Q: The target is a transcription termination/antitermination NusG family protein from Oscillospiraceae.

Target sequence: MIYVIYVQSGREHDVVATLRDKNINAYAPAHDLLERKGGVWRMVRRMIFPTYVFVNSEGITDELYYTVKNTVGVLRFLGRPPTPLPMSEEVRLRWILDVENLTVSRGYINSGKVTITEGLLKGREHCIVKYSKRRKRCTLYCEINGRRHYFDVAAELEKI

Starting minibinder: DDEDEDLEDEEYRLRRMARNFIEMLSEEMGLSKAEAKRKIRILLRQADKPEFQKFYRIGLRLLQ

A: All structures and binding effects discussed here are predicted by computation rather than measured in a laboratory.

Q: Hypothetically, would Q46N, in the binder's second helix, make binding worse or better?

A: The starting design has no reliable pose, so Q46 has no clear partners. Predicted binding is neither better nor worse. The shorter amide leaves the pose unresolved, and the start remains the parent, the design each mutant is built on and compared with.

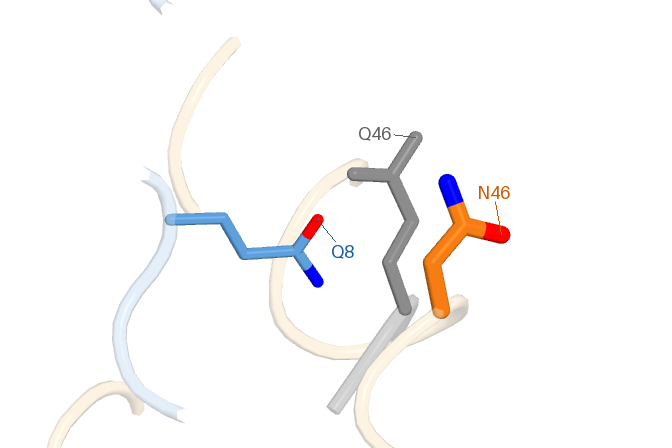
Q46N near target Q8, with the old side chain gray, the new one orange and target residues blue. Throughout, dashed lines are the polar contacts of just the one model drawn; a bond that most other predictions lack is treated as absent in the text.

Q: Suppose E28I were present in helix 1, where the glutamate's contacts are also unknown. Would this be a poorer binder?

A: Yes, a poorer one is predicted, so E28 stays. A charge gives way to a branched hydrocarbon, but with neither design reliably placed, the cause is unclear.

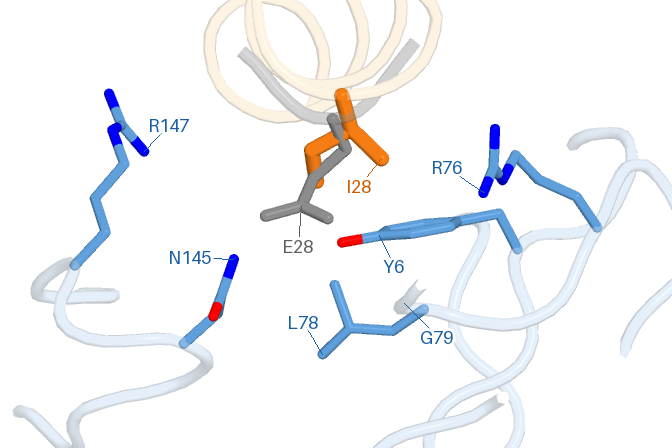
E28I among target Y6, R76, L78, G79, N145 and R147.

Q: Might M24Y, at another helix 1 position without defined partners, be expected to bind more poorly?

A: Yes, poorer binding is expected, and the parent stands. A rigid ring may fit less readily than flexible methionine, though the pose is still too uncertain to show it.

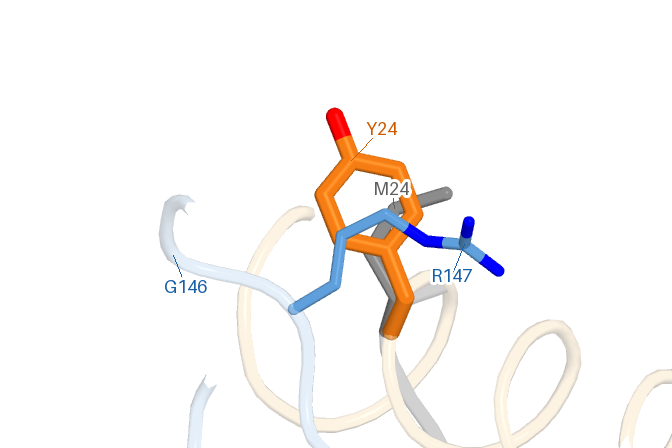
M24Y near target G146 and R147, with the old binder laid onto the new pose.

Q: Would D9L and M17H together help or hurt? Neither helix 1 residue has known contacts.

A: They are predicted to help, and this mutant becomes the parent. A defined pose appears, with binder L9 against target R135 and binder H17 against target P50. Leucine may suit arginine's hydrocarbon stem, and histidine's ring can rest on proline, but neither replacement can be credited alone.

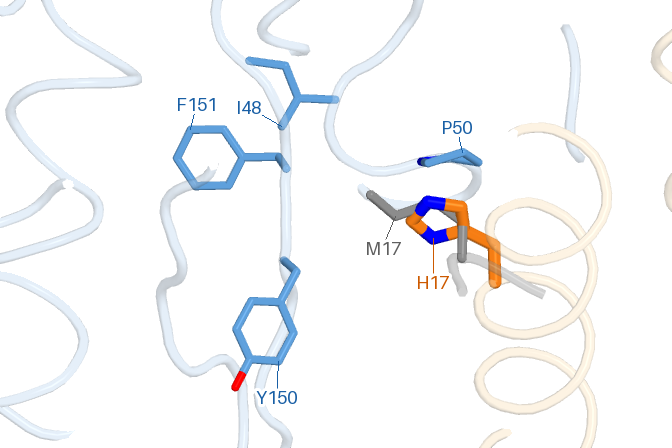
M17H beside target I48, P50, Y150 and F151.

Q: Binder Y12, in helix 1, makes no lasting contact with the target. Suppose Y12R were present. Would binding suffer?

A: No, predicted binding is far better, and Y12R is carried forward. R12 has no steady partner either. Binder D2 and E3 lose contacts in the target's R36 and K37 patch, while binder R13 approaches the like-charged target R46. These shifts do not explain the gain.

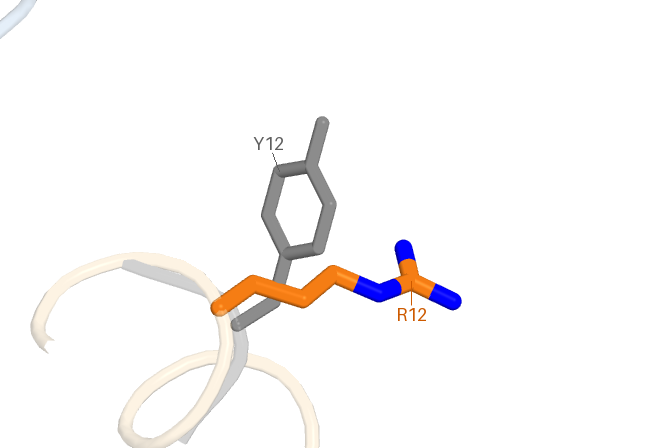
Y12R, with no target residue close enough to be drawn.

Q: In helix 3, binder Y56 rests on target S9 and hydrogen-bonds to its backbone. Might Y56L bind more poorly?

A: Yes, far poorer binding is expected, so Y56 stays. Leucine makes no stable contact, and binder F21 and L43 leave target T51 and Q8, despite new contacts at target R11 and N145. Tyrosine's reach and hydroxyl probably anchor this helix to the target loop.

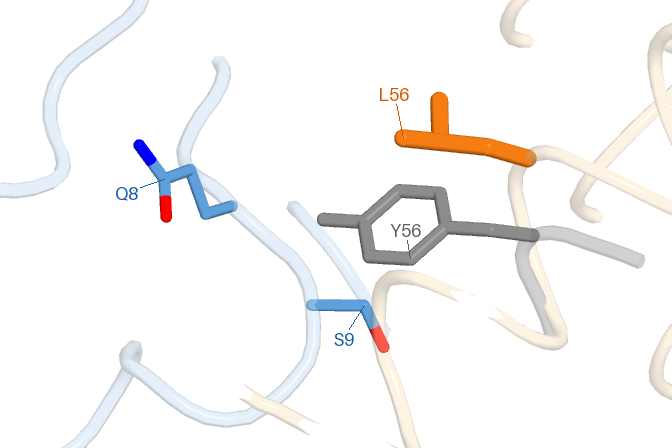
Y56L beside target Q8 and S9.

Q: Binder D6 in helix 1 forms salt bridges with target R134 and R135, while binder Q46 grazes target Q8. Hypothetically, would D6K with Q46S make binding worse or better?

A: Far worse in the prediction, and the pair is dropped. The mutant has no dependable pose. Lysine facing two arginines is a plausible cause, although its effect is not separated from that of Q46S.

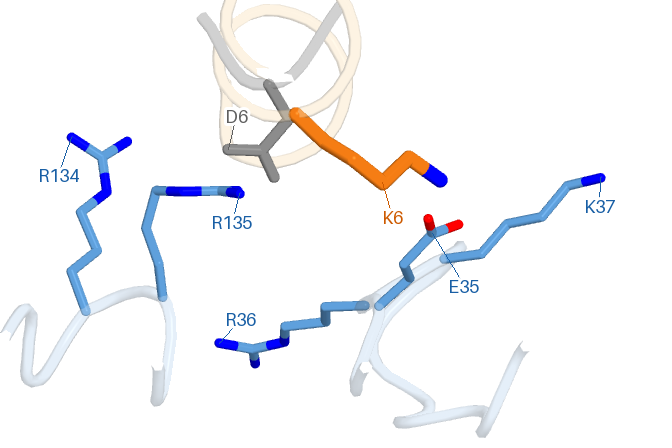
D6K near target E35, R36, K37, R134 and R135.

Q: In helix 1, binder E5 pairs with target R134, and binder M24 lies against target Y6 and R76. Suppose E5W and M24D were present. Would this be a poorer binder?

A: Yes, a far poorer one is predicted, so neither is kept. The pose again becomes uncertain. Removing a salt bridge and putting a charge into a packed site could both contribute.

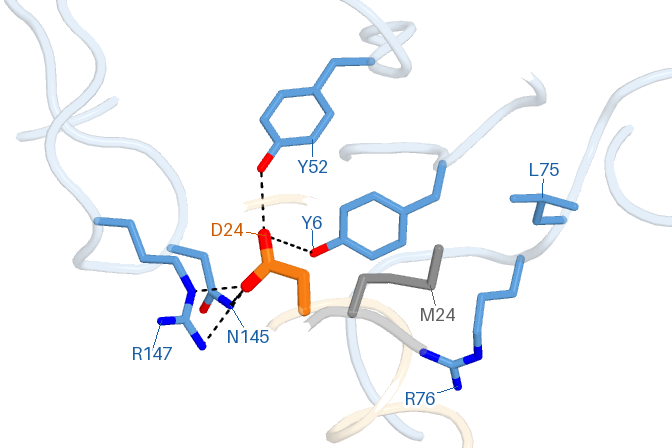
M24D among target Y6, Y52, L75, R76, N145 and R147.

Q: Binder F52 in helix 3 sits against target S9 and G10. Might F52S be expected to bind more poorly?

A: No; it is expected to bind better and becomes the parent. S52 still touches target S9, and hydrogen-bonds to its side chain and the backbone of S9 and G10. Binder K49 also gains a bond to the target G10 backbone. A small hydroxyl side chain seems to suit this loop's exposed polar groups.

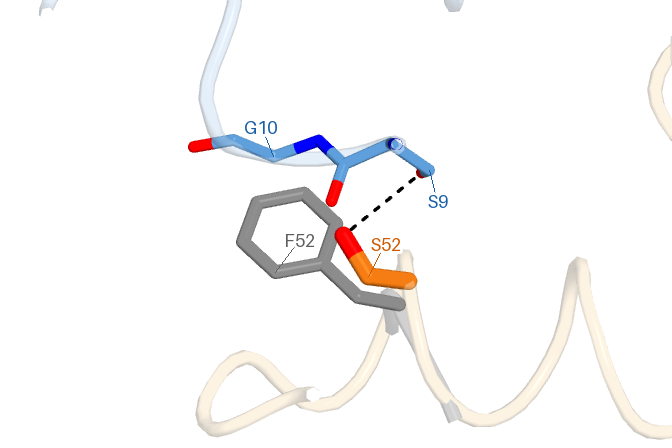
F52S beside target S9 and G10.

Q: Binder R13 in helix 1 lies near the positive charge of target R46. Would R13Y make binding worse or better?

A: Neither, by the prediction, so the parent is unchanged. Tyrosine lies against target R46 and P50 and hydrogen-bonds to the target M47 backbone. However, binder D2, E3 and D6 lose contacts at target R134 and G38, which may cancel the benefit.

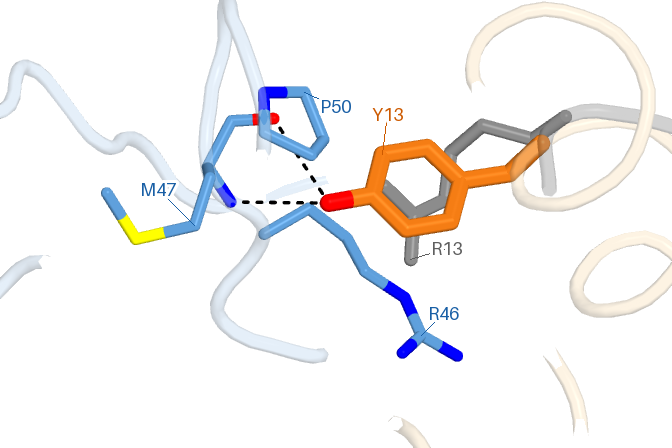
R13Y near target R46, M47 and P50, with the old binder laid onto the new pose.

Q: Suppose H17G replaced the helix 1 histidine that rests on target P50. Would the binder be poorer?

A: Yes, modelled binding is poorer, and H17 stays. Glycine loses that contact, having no side chain to offer, and its flexibility may also loosen the helix.

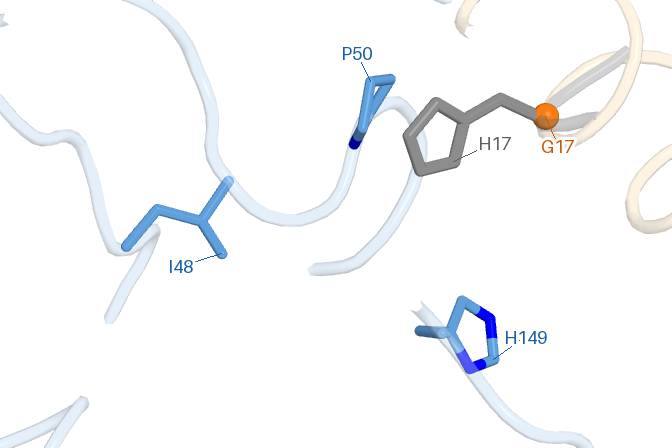
H17G near target I48, P50 and H149.

Q: Binder E27 in helix 1 forms a salt bridge with target R147, and binder S52 bonds to target S9 and G10. Might E27Q with S52M bind more poorly?

A: Yes, far poorer binding is expected, and both are set aside. Q27 has no steady partner. M52 touches target S9, G10 and R11 without serine's hydrogen bonds, and binder K49 loses its bond too. The loss of polar pairing at either site could be responsible.

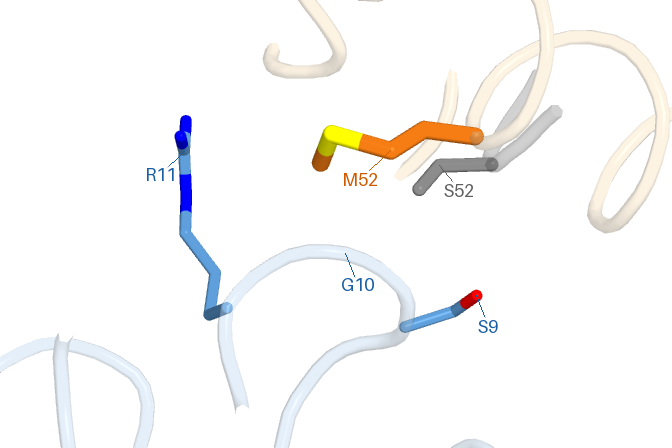
S52M beside target S9, G10 and R11.

Q: Binder Q46 in helix 2 only brushes target Q8 and R11. Hypothetically, would Q46Y help or hurt?

A: Neither; predicted binding is similar, so the parent stands. Tyrosine finds no lasting contact. Together with Q46N, this suggests a tolerant position at the edge of the interface.

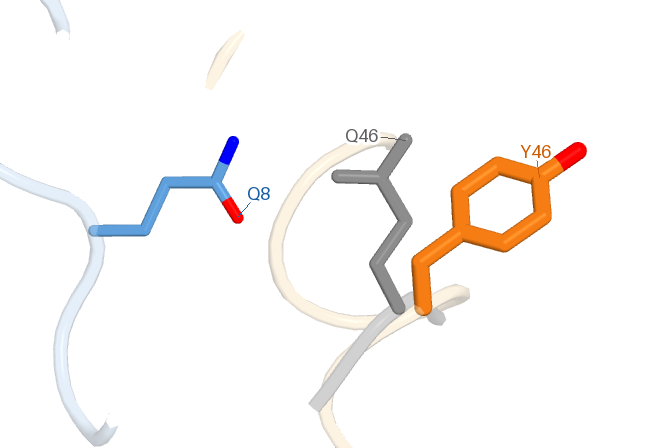
Q46Y near target Q8.

Q: In helix 1, binder E23 forms a salt bridge with target R147, and binder M24 touches target Y6. Suppose E23Y and M24W were present. Would binding weaken?

A: Yes, it is predicted to weaken, and neither is kept. Y23 leans on target R147, and W24 on target Y6 and R76. New hydrogen bonds appear elsewhere, but R147 loses its salt bridges to both binder E23 and E27. Aromatic packing may not repay that loss, or position 24 may dislike bulk, as M24Y suggests.

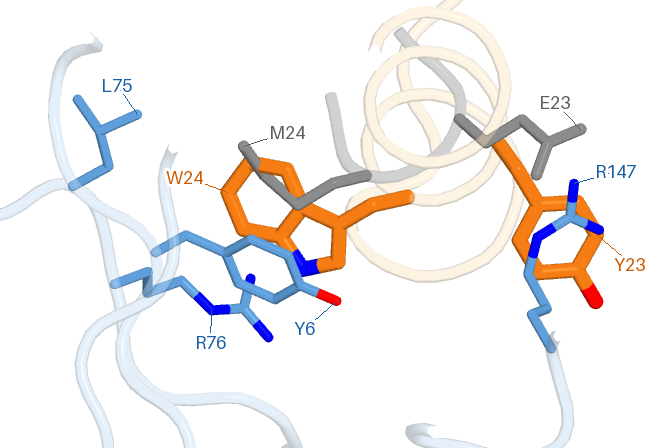
M24W and E23Y among target Y6, L75, R76 and R147.

Q: Binder F55 in helix 3 nestles against target S9 and T51. Might F55R bind more poorly?

A: Yes, far poorer binding is expected, so F55 stays. Arginine hydrogen-bonds to target S9 and touches target P50, but gives up T51. The site probably prefers a nonpolar ring to a charge that is costly to shield from water.

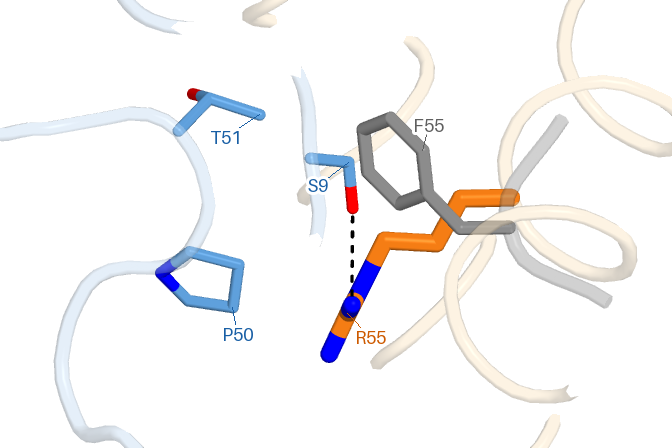
F55R beside target S9, P50 and T51.

Q: At the start of helix 1, binder D2 touches target R134 and binder E3 hydrogen-bonds to the target G38 backbone. Would D2K with E3K make binding worse or better?

A: Worse, as modelled, and the parent is retained. K2 still touches target R134, but K3 has no stable partner. Binder D6 loses its bridge to target R135, though binder E10 gains one to target R137. Lysines likely suit this positive surface less well than acids do.

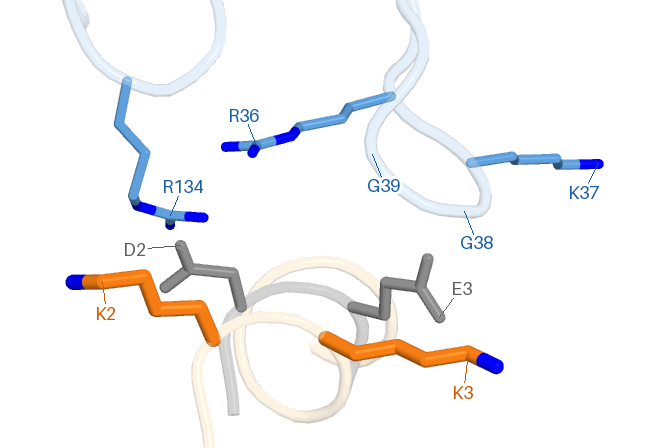
E3K and D2K near target R36, K37, G38, G39 and R134.

Q: Suppose H17K were present, where the binder's histidine meets target P50. Would this be a poorer binder?

A: Yes, a poorer one is predicted, so histidine remains. Lysine still reaches P50, but binder E10 loses its bridge to target R46, and binder R13 shifts toward target R135 and D152. Contact alone seems insufficient; a compact, largely neutral ring may seat helix 1 better.

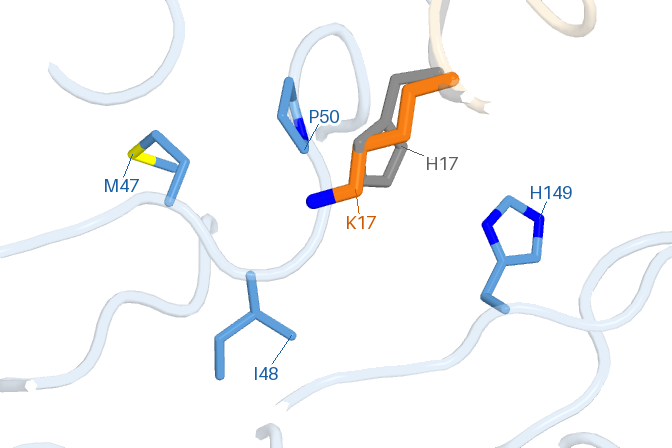
H17K near target M47, I48, P50 and H149.

Q: Binder E10 in helix 1 pairs with target R46, while binder K39 in helix 2 skims target L75. Might E10Q with K39E bind more poorly?

A: Yes, far poorer binding is expected, and the pair is dropped. Q10 hardly reaches R46, and E39 has no steady contact. The lost salt bridge is a likely contributor, but the charge reversal at position 39 may matter too.

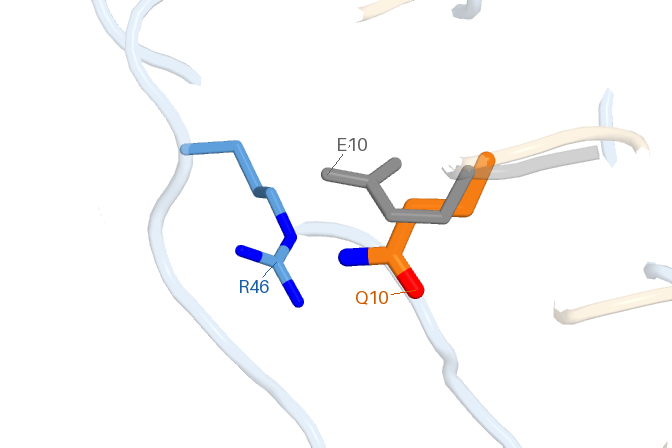
E10Q beside target R46.

Q: Which design is best overall?

A: The one carrying D9L, Y12R, M17H and F52S. It has a confidently modelled interface and is predicted to bind far better than the start.

Its sequence: DDEDEDLELEERRLRRHARNFIEMLSEEMGLSKAEAKRKIRILLRQADKPESQKFYRIGLRLLQ

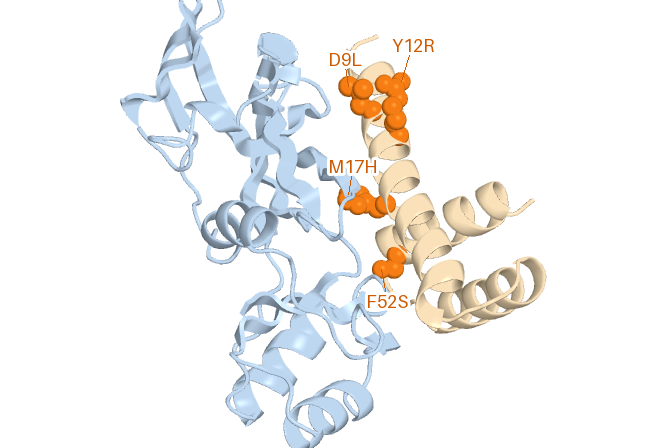
The whole final complex, target pale blue and binder pale orange, with side chains that differ from the start as orange spheres.

Q: What does this target want from a binder?

A: The predictions favor acids along helix 1 facing the target's arginines: binder E5 and D6 at the R134 and R135 patch, E10 at R46, E23 and E27 at R147, and E28 at R76. Among these they favor packing residues, with binder L9 on target R135, H17 on P50, F21 on T51 and L75, and M24 on Y6. Much of that evidence comes from paired replacements, so individual shares are uncertain. Binder R12 is strongly favored over tyrosine, for no reason evident in the contacts.

At the target's S9 and G10 loop, they favor a small hydrogen-bonding serine at binder position 52, supported by the rings of F55 and Y56. Binder positions 13 and 46 appear more tolerant. The predictions argue against neutralizing or reversing the interface acids, placing an aromatic or an acid at 24, using glycine or lysine at 17, enlarging 52, or giving up the rings at 55 and 56.